The target was a tetratricopeptide repeat protein from Ottowia thiooxydans.

Target sequence: MTDSSQSDTQADQFDLKAFSEAFHEEFEKLPAANRFSPEQLEVIYGMGYAHAQQKQWEQALPIFAFLSQYGPSRRHYLAGLAQCTRELGRLDEAKNVYALMLTLFPDHLEPGVQLAECQLALGEVSAALTTLNLLLEISEDGSSLKRRVQSFLDRLGSNLPQSAP

Starting minibinder sequence: MSRKEELKKAIKEIEKQLQELHDRREELEESGDEDDVEERVEIFLKTVELYIKYAILRFELARE

Co-folded model of the target and the binder:
Amino acid sequence: MTDSSQSDTQADQFDLKAFSEAFHEEFEKLPAANRFSPEQLEVIYGMGYAHAQQKQWEQALPIFAFLSQYGPSRRHYLAGLAQCTRELGRLDEAKNVYALMLTLFPDHLEPGVQLAECQLALGEVSAALTTLNLLLEISEDGSSLKRRVQSFLDRLGSNLPQSAP
Amino acid sequence: MSRKEELKKAIKEIEKQLQELHDRREELEESGDEDDVEERVEIFLKTVELYIKYAILRFELARE
Repeated sequence: MTDSSQSDTQADQFDLKAFSEAFHEEFEKLPAANRFSPEQLEVIYGMGYAHAQQKQWEQALPIFAFLSQYGPSRRHYLAGLAQCTRELGRLDEAKNVYALMLTLFPDHLEPGVQLAECQLALGEVSAALTTLNLLLEISEDGSSLKRRVQSFLDRLGSNLPQSAP
Repeated sequence: MSRKEELKKAIKEIEKQLQELHDRREELEESGDEDDVEERVEIFLKTVELYIKYAILRFELARE
């Protein structure tokens, strides 16, 4: 993004990687963050995963919320939380967890597709299009992610009322 | 109040709400009540929401 008609410094001043590192540091300062060893958390993860595999989302939700609170630097804990909230129809919360995952793990873009899906289900079409177009721009040429995003955009274009782009 | 000052005020309000949620979480951890599980989940999900709003406001402030 280098268009001089916009503020050229806004993206440079907001360094996503530096923000992600500071955000991780704030999570690690929470009194709960180091109460359990990584090995203990992984055992608990197995329990949450088993519930999720059986589509027992009500039972899985508190487990993944617990894991996300005590091990916030572990992407798969947040992925479980996002899935549980989404499956339970708590789309605003799911949207926020997917957004958090992109903030904390900017090299893992797949949650952006789920973010866009949540935005659409909430009626936030402009936000969803913005999300998908950014994903299309930054994903690697030839990647499965880029193909998924393009297919998603194509379906939206065929199903949306035409407005001034 | 200027746009920049409005953003700073909004950021401070978010920081206050995050502190209140942190304090409530500590109260629940001390109690250990099993009925607190649902409230702990809701507090964490609200905390996630506030962190996202915080990030957006910080991004907007950097543009000013």

All structures and binding changes described here were predicted by computation, and none was confirmed by measurement.

## Design 1: H22K, F44V, L45H

What H22K, F44V and L45H did to the starting binder, our first template, was greatly weaken its predicted binding. Binder H22 had rested against target L30, F44 against target S68, Q69 and L81, and L45 against target L81, T85 and E93. The variant could not be placed reliably. Shrinking F44 and making L45 polar may have undermined their shared grip on target L81.

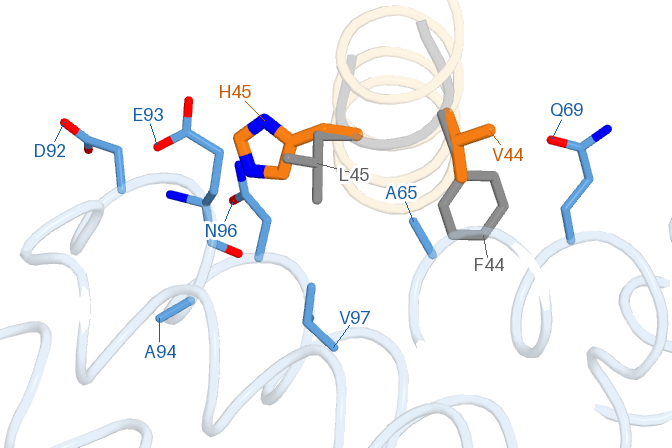
F44V and L45H overlaid on the template's pose near target A65, Q69 and E93, with old side chains gray, new ones orange and target residues blue. The close-ups each come from a single predicted structure, whose polar contacts are dashed; a bond that most other predictions lack is treated as absent in the text.

## Design 2: E42I, I52T, R63M

The short version for E42I, I52T and R63M: likely much worse binding. Binder E42 had formed a salt bridge with target R90, I52 had met target A99 and L100, and R63 had touched target Q10. No dependable complex emerged. Isoleucine cannot form that salt bridge, and threonine offers less nonpolar surface, so either could have contributed.

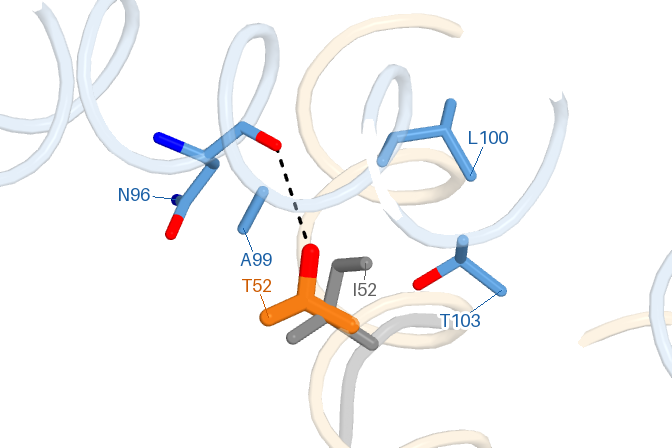
I52T beside target N96, A99, L100 and T103.

## Design 3: E42K, E49D, A62I

Our calculations indicated that E42K, E49D and A62I disfavored complex formation. The binding geometry became uncertain. Lysine put a positive charge where the binder had paired with target R90, plausibly causing repulsion. Aspartate shortened the side chain that had reached target N96, while binder A62 had no stable contact to lose.

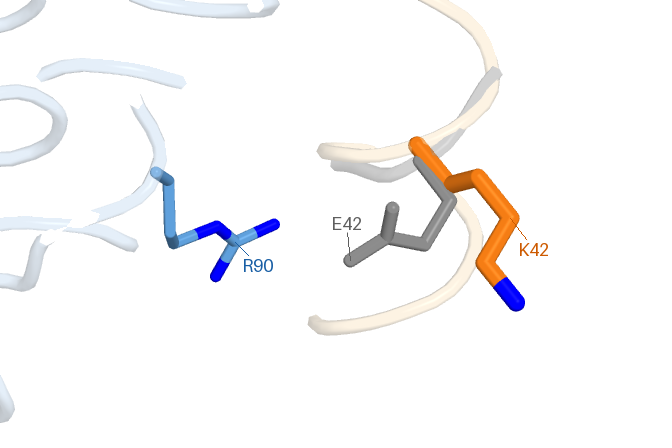
E42K with target R90.

## Design 4: E29Y, Y51R, I52Y

Relative to the template, E29Y, Y51R and I52Y probably made binding far worse. Binder E29 had hydrogen-bonded to target Y70, and Y51 had nestled against target F23 and F27. The model found no convincing arrangement. Arginine may have been a poor partner for those rings, and tyrosine too bulky for the spot I52 had filled beside target A99 and L100.

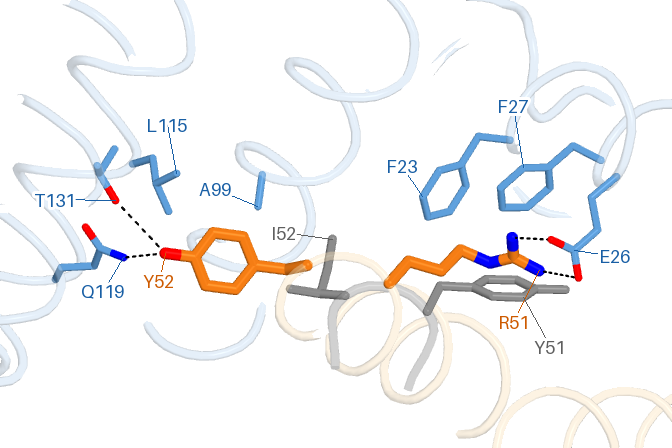
Y51R and I52Y with target residues including F23, E26, F27 and A99.

## Design 5: H22F, F59Y, R63K

Applied to the template, H22F, F59Y and R63K favored predicted binding. Binder Y59 kept the contact with target F14, adding a hydroxyl while preserving the aromatic ring. F22 and K63 did not maintain their predecessors' contacts with target L30 and Q10, so the contacts did not explain the gain. This design became the template.

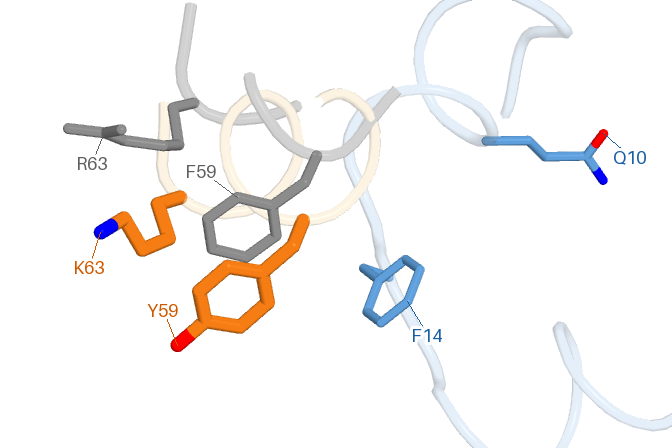
F59Y and R63K near target Q10 and F14.

## Design 6: F44K, L45F, Y59L

Relative to the template, F44K, L45F and Y59L greatly weakened the modelled association. Binder F44 had sat among target F27, A65, S68, Q69 and L81, with L45 alongside and Y59 against target F14. The variant's placement was unresolved. Burying a charge at 44 was a plausible cost, though the larger residue at 45 or the missing ring at 59 could also have mattered.

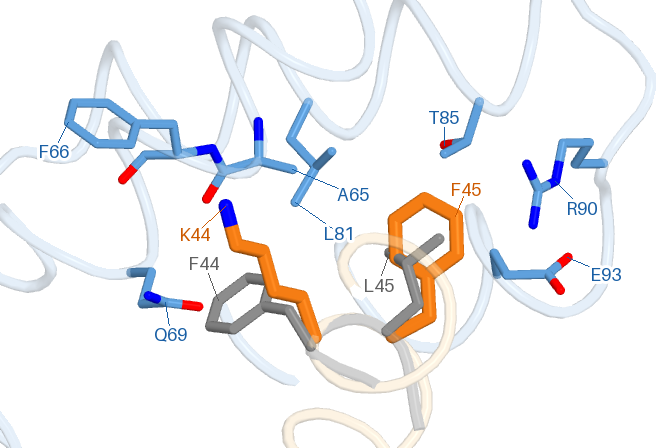
F44K and L45F superimposed on the template's pose near target A65, Q69, L81 and T85.

## Design 7: E42P, Y51H, A55L

What E42P, Y51H and A55L did to predicted binding was weaken it sharply. Binder Y51 and A55 had touched target F23 and F19, respectively, but no trustworthy new contacts could be assigned. Proline removed the charge that paired with target R90 and may have distorted the binder's second helix. Histidine also offered a smaller, more polar ring at 51.

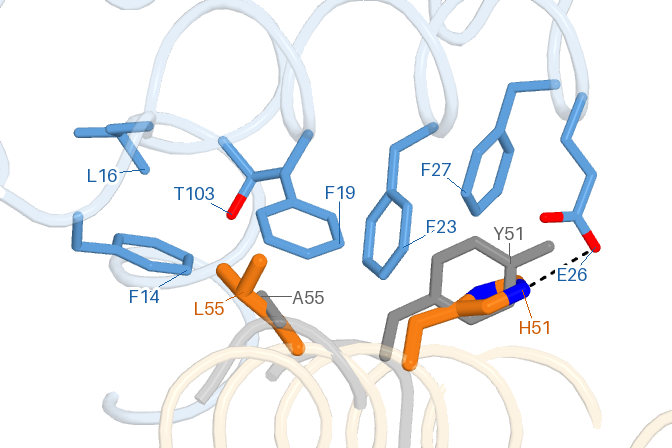
Y51H and A55L near target F19, F23, E26 and F27.

## Design 8: V41T, I52L, A55H

The short version for V41T, I52L and A55H: likely better binding. The binder shifted on the target. Its T41 kept target L61 and A65 but lost P62, while L52 added target F23 and N96 to A99 and L100. Where alanine had touched only target F19, H55 also reached F23 and hydrogen-bonded to E26. Binder Y51 regained target F27. Fuller packing around these aromatic residues probably helped, and all three substitutions entered the template.

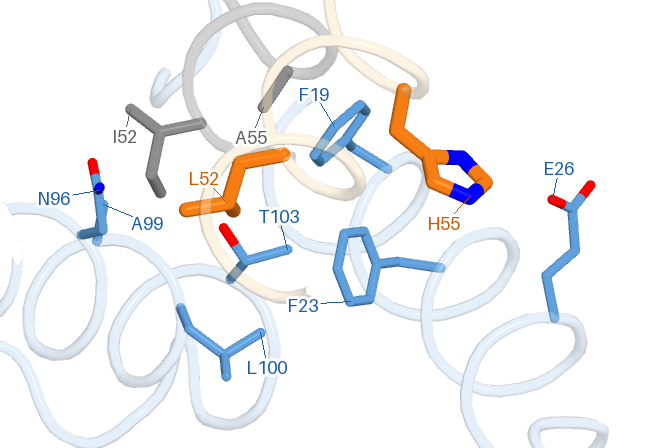
I52L and A55H among target F19, F23, E26, N96 and L100.

## Design 9: E42K, E49G, K63F

Our calculations indicated that E42K, E49G and K63F strongly disfavored complex formation. Binder K42 lost the salt bridge to target R90, and G49 only grazed target N96, which glutamate had lain against. Glycine also tends to destabilize helices. Binder F63 found a new contact with target A11, apparently too little to compensate.

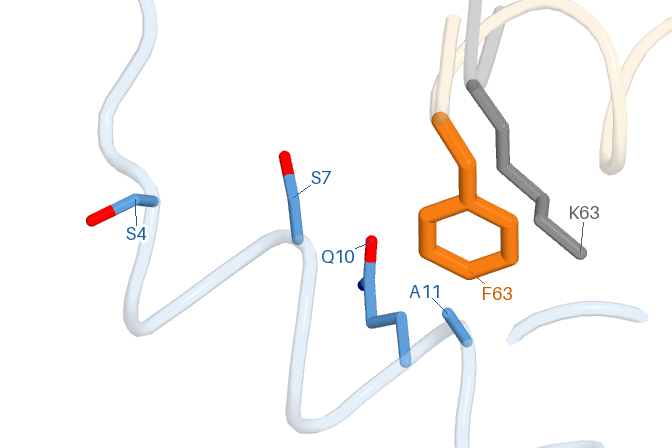
K63F near target S7, Q10 and A11.

## Design 10: E42W, L45D, Y51F

Relative to the template, E42W, L45D and Y51F probably made binding much worse. No reliable bound structure was obtained. Phenylalanine lacked the hydroxyl with which binder Y51 had hydrogen-bonded to the backbone of target E26 and F27. Aspartate at 45 brought a negative charge toward target L81 and E93, and tryptophan could not replace the salt bridge to target R90. Any of these might have hurt.

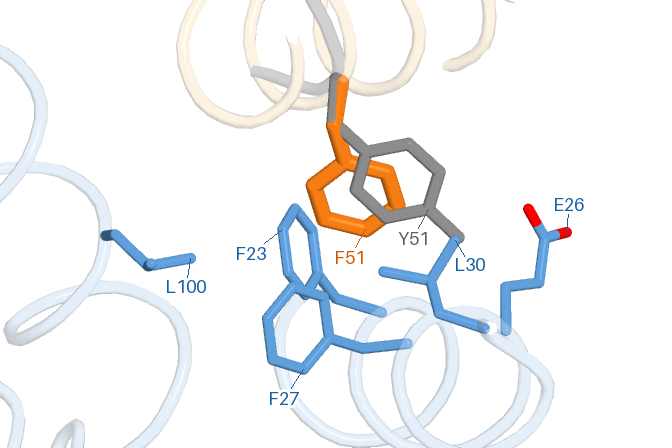
Y51F overlaid on the template's pose near target F23, E26, F27 and L30.

## Design 11: R25E, V37T, L52F

Applied to the template, R25E, V37T and L52F heavily disfavored predicted binding. Binder R25 and V37 had leaned on target P31 and P62, and L52 had fitted among target F23, N96, A99 and L100. The variant had no well-defined position. A rigid ring at 52 may have crowded that site, although the charge reversal at 25 and added polarity at 37 were not tested separately.

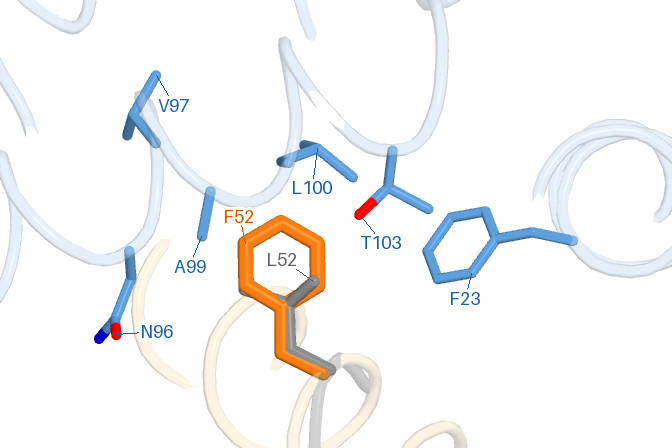
L52F superimposed on the template's pose among target F23, N96, A99 and L100.

## Design 12: E42Q, F44L

Relative to the template, E42Q and F44L greatly weakened the predicted association. The complex could not be modelled with confidence. Glutamine kept the shape of binder E42 without the charge that attracted target R90. Leucine stayed hydrophobic but offered less surface to target A65, S68, Q69 and L81. At least one of these positions therefore seemed intolerant of even conservative changes.

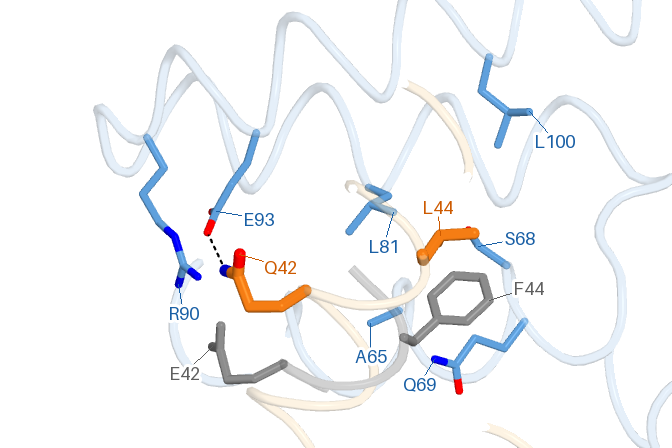
F44L and E42Q near target A65, Q69, L81 and R90.

## Design 13: R40F, Y54R

What R40F and Y54R did to predicted binding was strengthen it. Neither original binder residue had made a lasting target contact. F40 only brushed target Q69, whereas R54 formed a salt bridge with target E26. That charge pairing was the likelier explanation, though it was not isolated. Both substitutions joined the template.

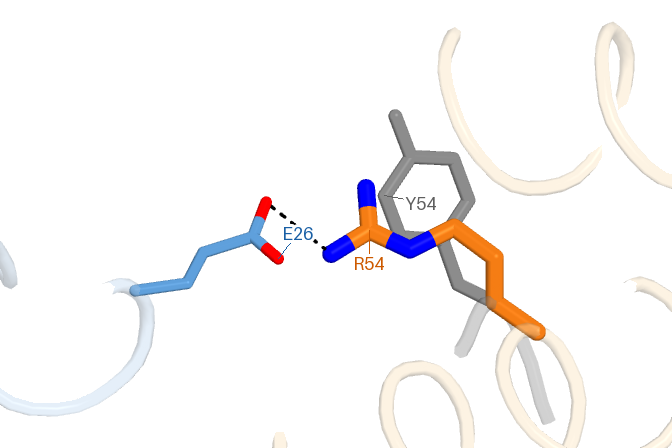
Y54R with target E26.

## Design 14: F40E, V48F

The short version for F40E and V48F: likely far worse binding. Binder F40 had been marginally in contact with target Q69, while V48 had been seated against target N96 and L100. With no credible arrangement to inspect, the cause was uncertain, but phenylalanine at 48 may have been too large to let the helices meet.

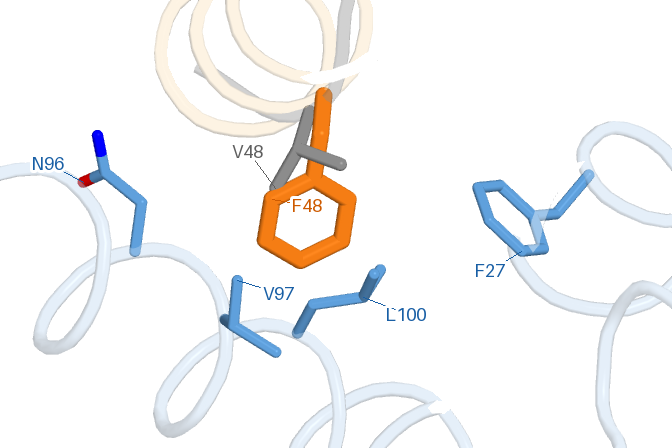
V48F overlaid on the template's pose near target F27, N96, V97 and L100.

## Design 15: F40Y, L52Y, H55N

Our calculations indicated that F40Y, L52Y and H55N strongly disfavored complex formation. Binder Y40 merely skimmed target Q69 and Y70. Y52 kept target A99 but lost N96 and L100, and N55 kept target F19 but lost F23. Binder F44 also lost target F27. The ring at 52 and the smaller residue at 55 may together have loosened the packing.

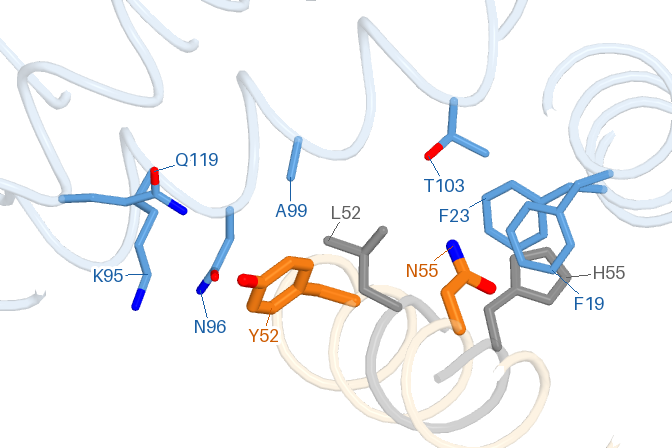
L52Y and H55N near target F19, F23, N96 and A99.

## Design 16: V37Y, L52W

Relative to the template, V37Y and L52W probably made binding far worse. Binder Y37 still met target P62, but W52 retained only target A99, losing N96 and L100. Binder H55 lost target F23, R58 lost its salt bridge to target E26, and E42 approached the like-charged target E93. A new hydrogen bond from binder Y51 to target E26 apparently did not compensate. Excess bulk at 52 again seemed a likely cause.

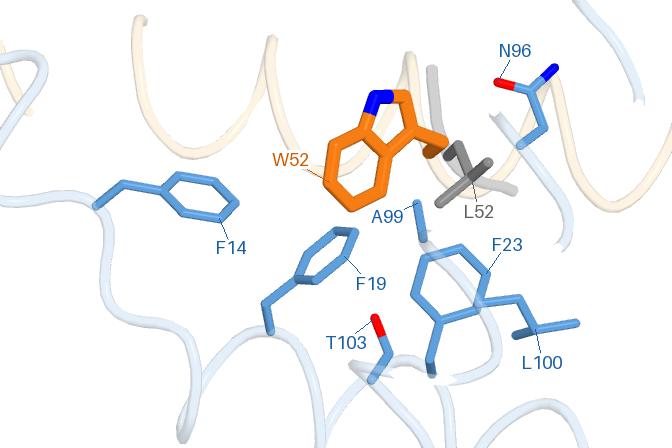
L52W among target F19, F23, N96, A99 and L100.

## Design 17: V48I, I56M, R58K

Applied to the template, V48I, I56M and R58K favored predicted binding. Binder I48 kept target N96 and L100 with a slightly larger side chain, and K58 preserved the salt bridge to target E26. M56 reached target F14 and F19, where isoleucine had made no consistent contact. Methionine's length and flexibility plausibly suited those rings, although the credit could not be divided. All three substitutions were kept.

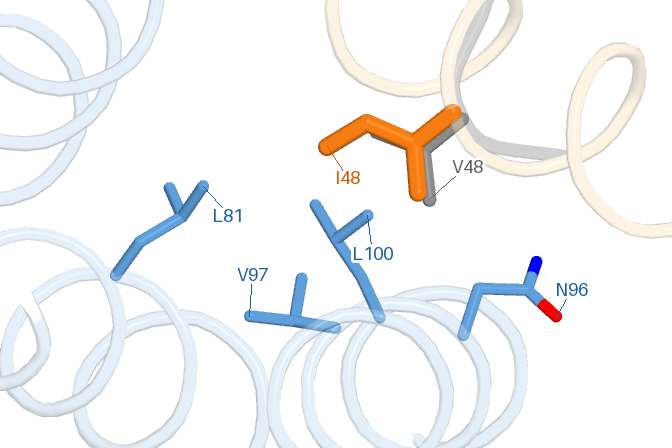
V48I beside target L81, N96, V97 and L100.

## The resulting binder

Design 17 was the best overall, combining the substitutions of designs 5, 8, 13 and 17. It was predicted to bind far better than the starting binder, with a confidently modelled interface.

Final sequence: MSRKEELKKAIKEIEKQLQELFDRREELEESGDEDDVEEFTEIFLKTIELYLKRHMLKYELAKE

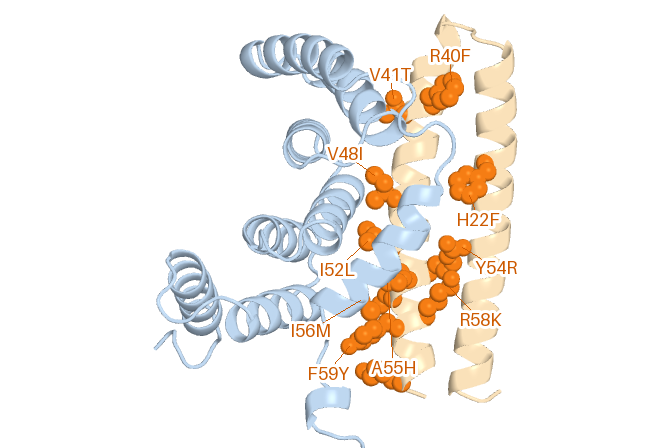
The final complex, with the target pale blue, the binder pale orange and side chains that differ from the start shown as orange spheres.

The predictions favored a hydrophobic face on the binder's second helix, with carefully sized side chains. Binder F44 and L45 covered the region around target L81. Medium aliphatic residues, I48 and L52, suited target N96 and L100. Binder Y51, H55, M56 and Y59 supplied rings and a flexible nonpolar chain to the patch around target F14, F19 and F23, with H55 and Y59 also hydrogen-bonding to the target backbone.

Around this core, the predictions favored an acid at binder 42 for target R90 and basic residues at 54 and 58 for target E26. Binder V37, T41 and E49 added contacts with target P62, A65 and N96, respectively. On the binder's first helix, F22 met target L30, while R25 and E29 hydrogen-bonded to target Q69 and Y70.

Because substitutions were always combined, the warnings remain inferences. The predictions argued against aromatic residues at binder 48 or 52, smaller or charged residues at 44, and replacing E42, L45 or Y51. They favored keeping this core snug while extending contacts from neighboring positions that had contributed little.